Shaping a nanobody against a Nif11 family protein

The surface covered by the binder, on a bacterial Nif11 family protein, is mostly helical. A helix near the N-terminus offers a glutamine, a glutamate and several aliphatic side chains, and a later stretch adds phenylalanines and leucines edged with acidic residues. The binder is a 126-residue nanobody that reaches this surface with its three CDR loops and part of its framework.

Target sequence: MSQVEIERFLGRCITDADFRVRAATSLDSACYGEGFTLSNEEKSFLRQVDYSQFRSLAEALDDSIRRR

Starting nanobody: QVQLVESGGGSVQAGGSLRLSCAASGNIDSLYLAGWFRQAPGKEREGVAALLAYTGTAYYADSVKGRFTVSLDNAKNTVYLQMNSLKPEDTALYYCAALIRITDSSGRSRRLYFYWGQGTQVTVSA

All structures and binding effects here come from computer modelling, and none is measured. Residues are numbered sequentially along each chain, without an antibody numbering scheme. Each trial mutates the nanobody and compares it with the reference, the best design so far, which is initially the starting sequence.

Trial 1. After Y32→F in CDR1, the predicted affinity for the target is about the same. Both rings rest against the target's Q3 and I6, which suggests that the tyrosine hydroxyl adds little. Elsewhere, binder A50 loses touch with target L57. The reference keeps its tyrosine.

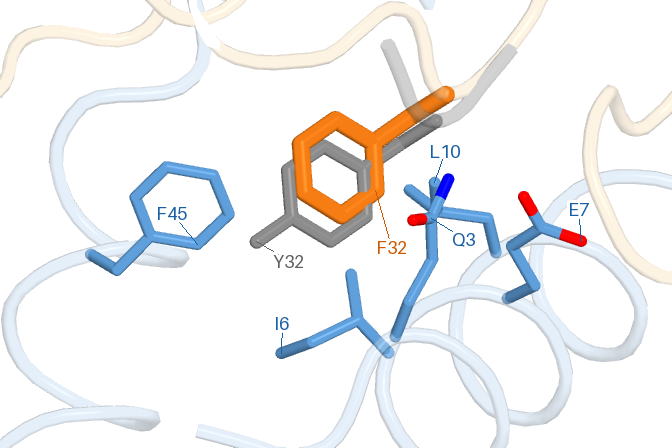
Y32→F beside target Q3, I6, E7, L10 and F45, with the old side chain in gray, the new one in orange and target residues in blue. Only one of the repeated predictions is pictured each time, with dashes for its possible hydrogen bonds; some don't hold up in repeat predictions, and the text doesn't count them.

Trial 2. The binder bearing S30→I, also in CDR1, is predicted to stick to the target better than the reference. Serine only grazes the target's Q3, whereas isoleucine packs against it. The larger, nonpolar side chain probably covers more of the glutamine's carbon stem. This variant becomes the reference.

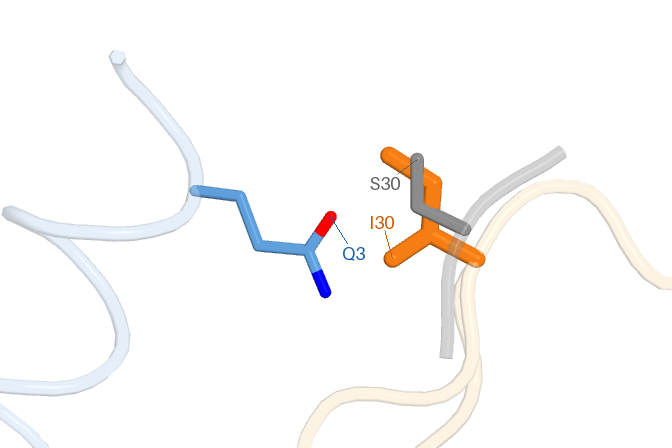
S30→I next to target Q3.

Trial 3. Combining L52→N in CDR2 with R110→I, R111→H and F114→V in CDR3 gives a binder predicted to be far looser than the reference. No reliable pose emerges, so only the old contacts offer clues. L52 lies against target E7, R110 forms a salt bridge with target E41 and leans on F45, and F114 covers target Q53 and F54. R111 merely brushes target Q48. The lost charge and lost ring are both plausible causes, and the set is discarded.

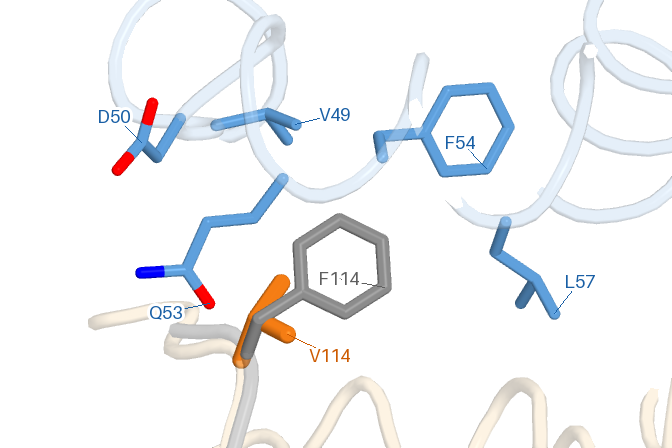
F114→V, overlaid on the reference pose, with target V49, D50, Q53, F54 and L57.

Trial 4. One would expect the variant with L31→K, A50→P, Y54→I and L112→F to bind much more weakly than the reference. Its placement is uncertain. In the reference, L31 and A50 hardly meet the target, but Y54 packs on target Q3 and V4 and hydrogen-bonds to E7 through its backbone, while L112 fits against target F45 and V49. Proline may distort the base of CDR2, though no single mutation can be blamed. None is kept.

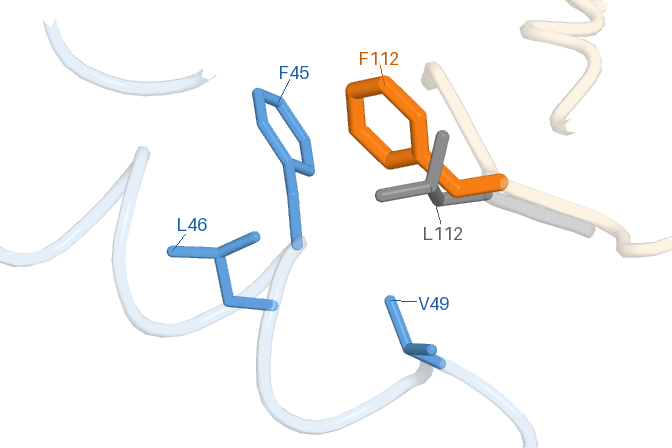
L112→F, overlaid on the reference pose, with target F45, L46 and V49.

Trial 5. The F114→M variant's affinity is estimated to be lower than that of the reference. Methionine at this CDR3 position still reaches the target's F54 but gives up Q53. A broad, flat ring seems to span these neighbours better than a thin, flexible chain, so phenylalanine stays.

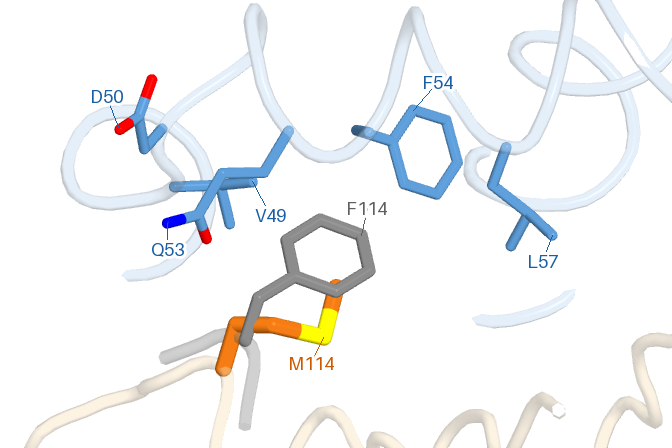
F114→M among target V49, D50, Q53, F54 and L57.

Trial 6. With L112→W in CDR3, the modelled interaction with the target is disfavoured. Leucine packs on target F45 and V49 and makes a backbone hydrogen bond to Q48, and tryptophan retains only F45. The binder's Y32, L33 and L99 also lose their contacts with target L10, F54 and V49, respectively. The bulky ring probably props the surfaces apart, and leucine is retained.

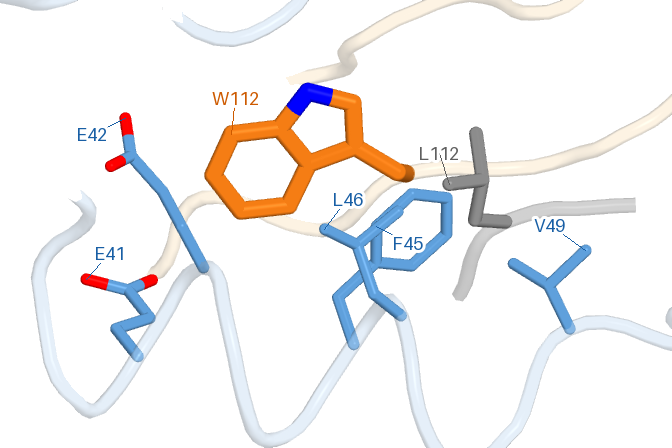
L112→W near target E41, E42, F45, L46 and V49.

Trial 7. After Y32→G, the predicted affinity is much lower. The reference tyrosine covers Q3, I6 and L10 on the target's first helix, and the glycine variant finds no dependable pose. Glycine removes that packing and may also loosen CDR1. Read alongside trial 1, this points to the ring as the useful part of the tyrosine. The mutation is dropped.

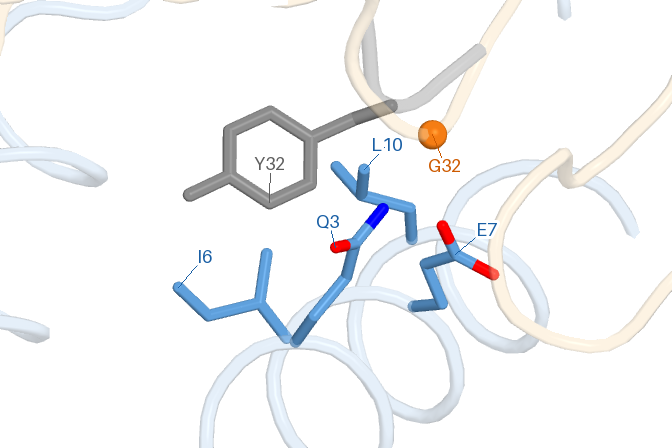
Y32→G, overlaid on the reference pose, with target Q3, I6, E7 and L10.

Trial 8. The binder bearing L31→H in CDR1 is predicted to stick far worse than the reference. It cannot be placed with confidence, yet the leucine it replaces only skims target Q3 and E7, so the contacts do not explain the result. Perhaps a nonpolar side chain here supports the loop's own shape. The reference is unchanged.

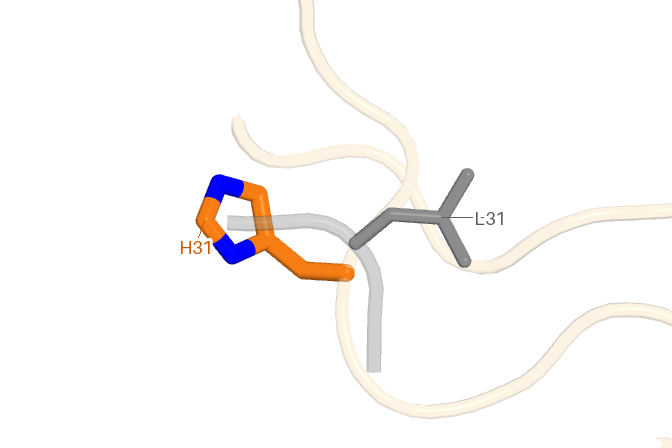
L31→H, with no target residue close enough to be drawn.

Trial 9. Next come Y32→P, L99→Q, R110→S and F114→L, together probably much looser than the reference in the prediction. There is no trustworthy pose. The set removes the rings at 32 and 114 and the arginine that pairs with target E41. It also puts a polar amide where CDR3's L99 meets the greasy target residues L10 and V49. Any of these could be costly, and all are left behind.

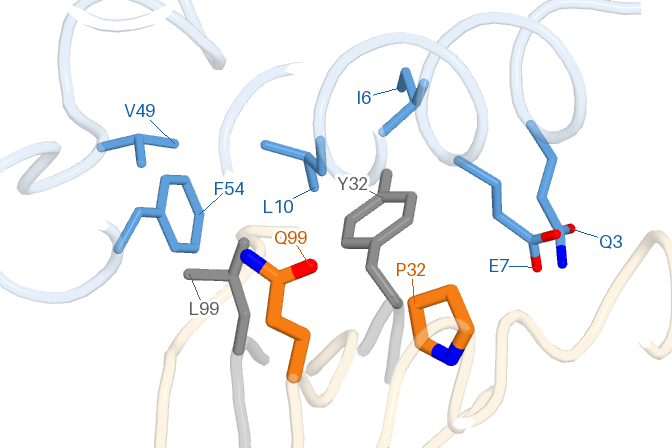
Y32→P and L99→Q with target Q3, I6, E7, L10, V49 and F54.

Trial 10. One would expect the variant with L33→F, L52→I, L99→V and R110→I to bind far more weakly than the reference. Again the model settles on no clear pose. In the reference, L33 sits against target I14 and F54, L52 against E7, and L99 against L10 and V49. Their replacements remain hydrophobic but differ in shape, and the salt bridge to target E41 goes too. Poor fit and lost charge cannot be separated here, and the set is rejected.

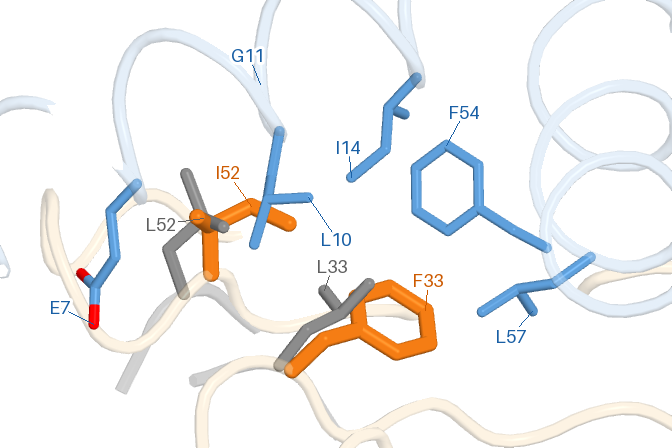
L33→F and L52→I, overlaid on the reference pose, with target E7, L10, G11, I14, F54 and L57.

Trial 11. The F114→W variant's affinity is estimated to be higher than that of the reference. Tryptophan keeps the packing on target Q53 and F54, extends it to D50, and hydrogen-bonds to the D50 backbone. Its larger ring and NH donor, which phenylalanine and methionine both lack, likely explain the gain. The binder's A61 and L99 pick up target A60 and F54, and its Y60 gains a backbone hydrogen bond with target D62. In exchange, R110 slips off target F45 and W116 loses its hydrogen bond to target Q53. This is the new reference.

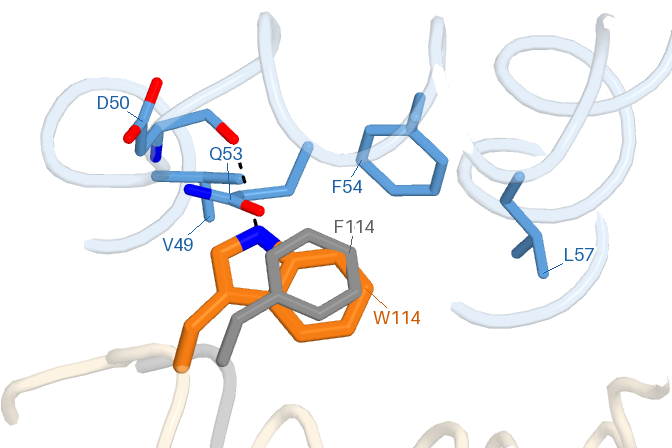
F114→W among target V49, D50, Q53, F54 and L57.

Trial 12. With L31→I, Y32→F, L52→F and R101→L, the modelled interaction is favoured. I31 and F32 touch the same target residues as their predecessors. F52 in CDR2 reaches beyond target E7 to L10, G11 and I14, while L101 in CDR3 keeps target F45 and adds M1. Some contacts lapse, including binder L33 on target I14. Wider nonpolar coverage may help, but no mutation can take the credit alone. All four are carried forward.

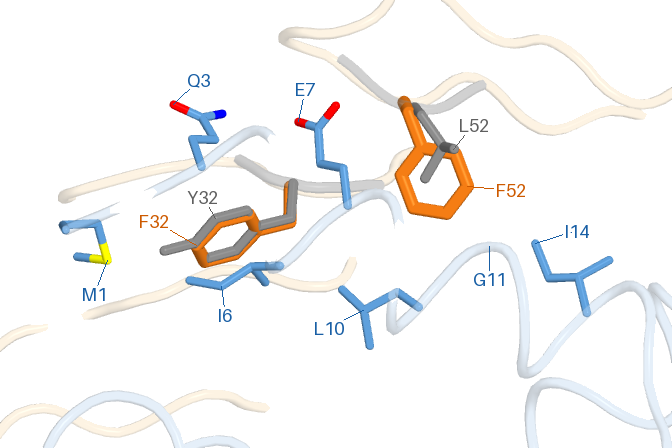
Y32→F and L52→F with target M1, Q3, I6, E7, L10, G11 and I14.

Trial 13. After F52→L, Y54→K, I102→A and Y113→Q, the predicted affinity is higher. Position 52 shrinks back to touching only target E7, and binder L33 regains target I14, so the phenylalanine's extra reach appears dispensable. K54 preserves the packing on target Q3 and V4 and the backbone hydrogen bond to E7. Its charge may suit this acidic helix, although no salt bridge appears. A102 and Q113 make no lasting target contact, while binder I30 and I31 engage target Q3. The source of the gain is unclear, and the whole set joins the reference.

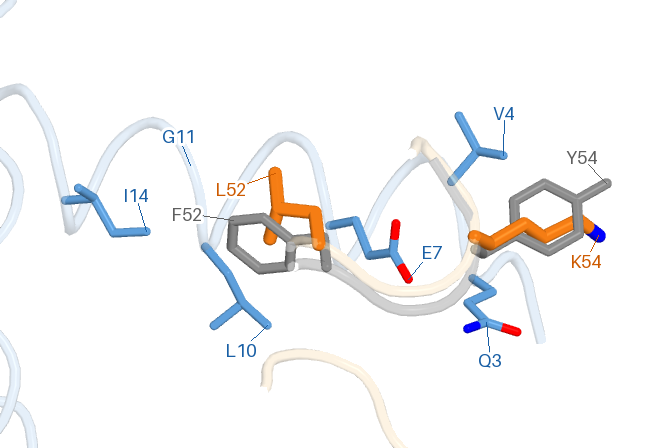
F52→L and Y54→K with target Q3, V4, E7, L10, G11 and I14.

Trial 14. The binder bearing I31→P, F32→Y, K54→Y and W114→F is predicted to stick much worse than the reference. Positions 31, 32 and 54 keep their contacts, but F114 loses both the packing and the hydrogen bond at target D50. In the framework, G47 and A61 let go of target S56 and A60, although W116 regains its bond to target Q53. Losing tryptophan probably contributes, given trial 11, and proline may also strain CDR1. The reference stands.

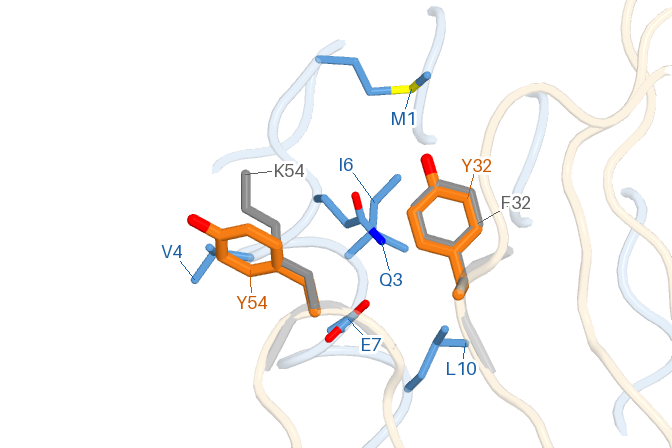
F32→Y and K54→Y with target M1, Q3, V4, I6, E7 and L10.

Trial 15. Now consider A50→I, L52→I, T55→P and L112→R, predicted to be far looser than the reference. The variant has no credible pose. In CDR2, T55 hydrogen-bonds to target E7 through both backbone and side chain, and proline can donate from neither. Arginine brings a charge to where L112 nestles against target F45, L46 and V49, and the isoleucines could crowd target L57 and E7. These remain suspicions, and nothing is kept.

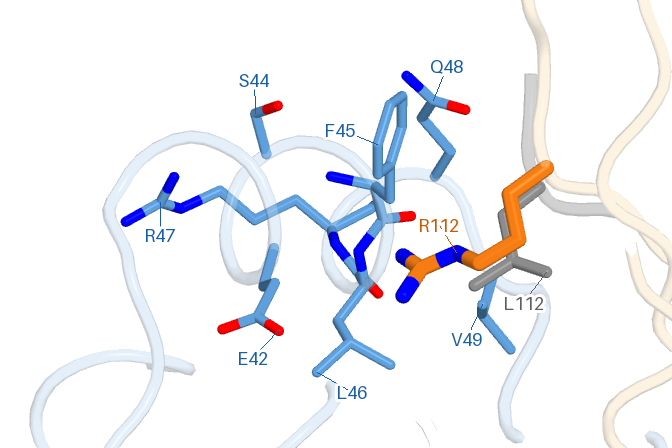
L112→R, overlaid on the reference pose, with target F45, L46, Q48, V49 and their neighbours.

Trial 16. One would expect the T103→S variant to bind about as tightly as the reference. Neither residue at this CDR3 position stays in contact with the target, so trimming a methyl group presumably matters little. Threonine remains.

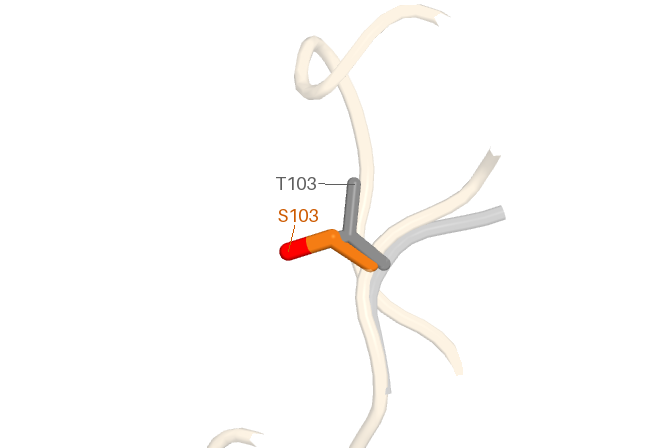
T103→S, with no target residue within drawing range.

Trial 17. With I31→L, F32→I, T55→N and L112→K, the affinity is estimated to be far below that of the reference. No convincing pose is found. The set takes the ring off target Q3, I6 and L10, alters a hydrogen-bonding partner of target E7, and again places a charge by target F45, L46 and V49. Leucine at 31 served in earlier references, making it the least likely culprit. The variant is set aside.

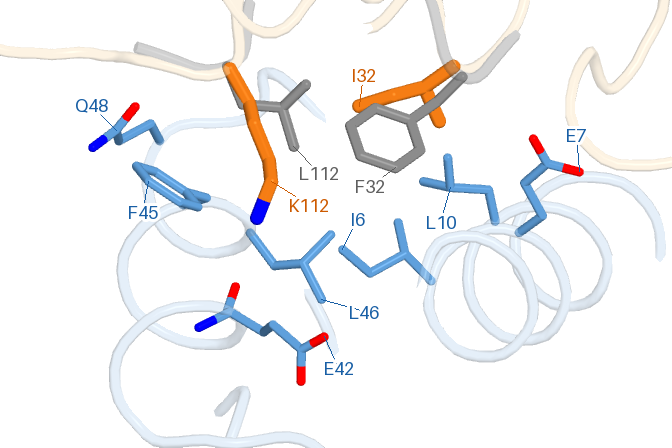
L112→K and F32→I, overlaid on the reference pose, with target I6, E7, L10, F45, L46 and Q48.

Trial 18. With L99→M, the modelled interaction is essentially unaffected. Methionine holds target L10 and V49 and adds F54, and binder F32 now touches target E7. A similarly sized nonpolar chain seems to serve equally well, and the extra contacts bring no clear benefit. Leucine stays.

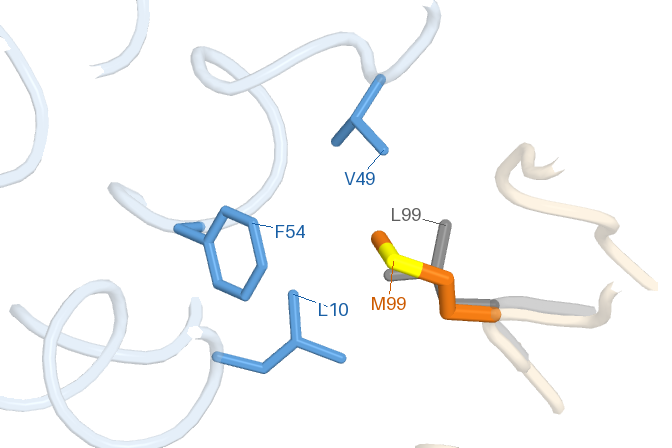
L99→M with target L10, V49 and F54.

The best design overall comes from trial 13 and is predicted to bind far better than the start, with a confidently modelled interface. It carries S30→I, L31→I, Y32→F, Y54→K, R101→L, I102→A, Y113→Q and F114→W.

Final nanobody: QVQLVESGGGSVQAGGSLRLSCAASGNIDIIFLAGWFRQAPGKEREGVAALLAKTGTAYYADSVKGRFTVSLDNAKNTVYLQMNSLKPEDTALYYCAALILATDSSGRSRRLQWYWGQGTQVTVSA

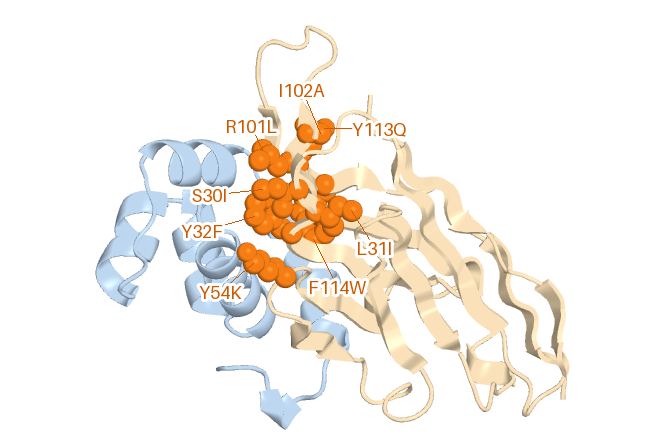
The final complex, with the target in pale blue, the binder in pale orange and side chains that differ from the start as orange spheres.

What does this target want from a binder? On its first helix, the predictions favour isoleucine at binder position 30 against Q3, and an aromatic ring at 32 over Q3, I6 and L10. Position 31 does well with leucine or isoleucine. Target E7 takes hydrogen bonds from the CDR2 backbone at 53 to 55 and from the T55 side chain, with lysine or tyrosine fitting at 54.

Further along, the predictions favour tryptophan at 114, which covers target Q53 and F54 and bonds to the D50 backbone. They prefer leucine at 112 against target F45, L46 and V49, and accept leucine or methionine at 99 against L10 and V49. Every reference also keeps L33 near target F54 and R110 near target E41, though neither is tested alone.

The clearest things to avoid are glycine at 32, histidine at 31, tryptophan at 112 and methionine at 114. Prolines at the interface, positive charges at 112 and replacements for R110 also accompany large predicted losses, but only in combinations, so those warnings are less certain.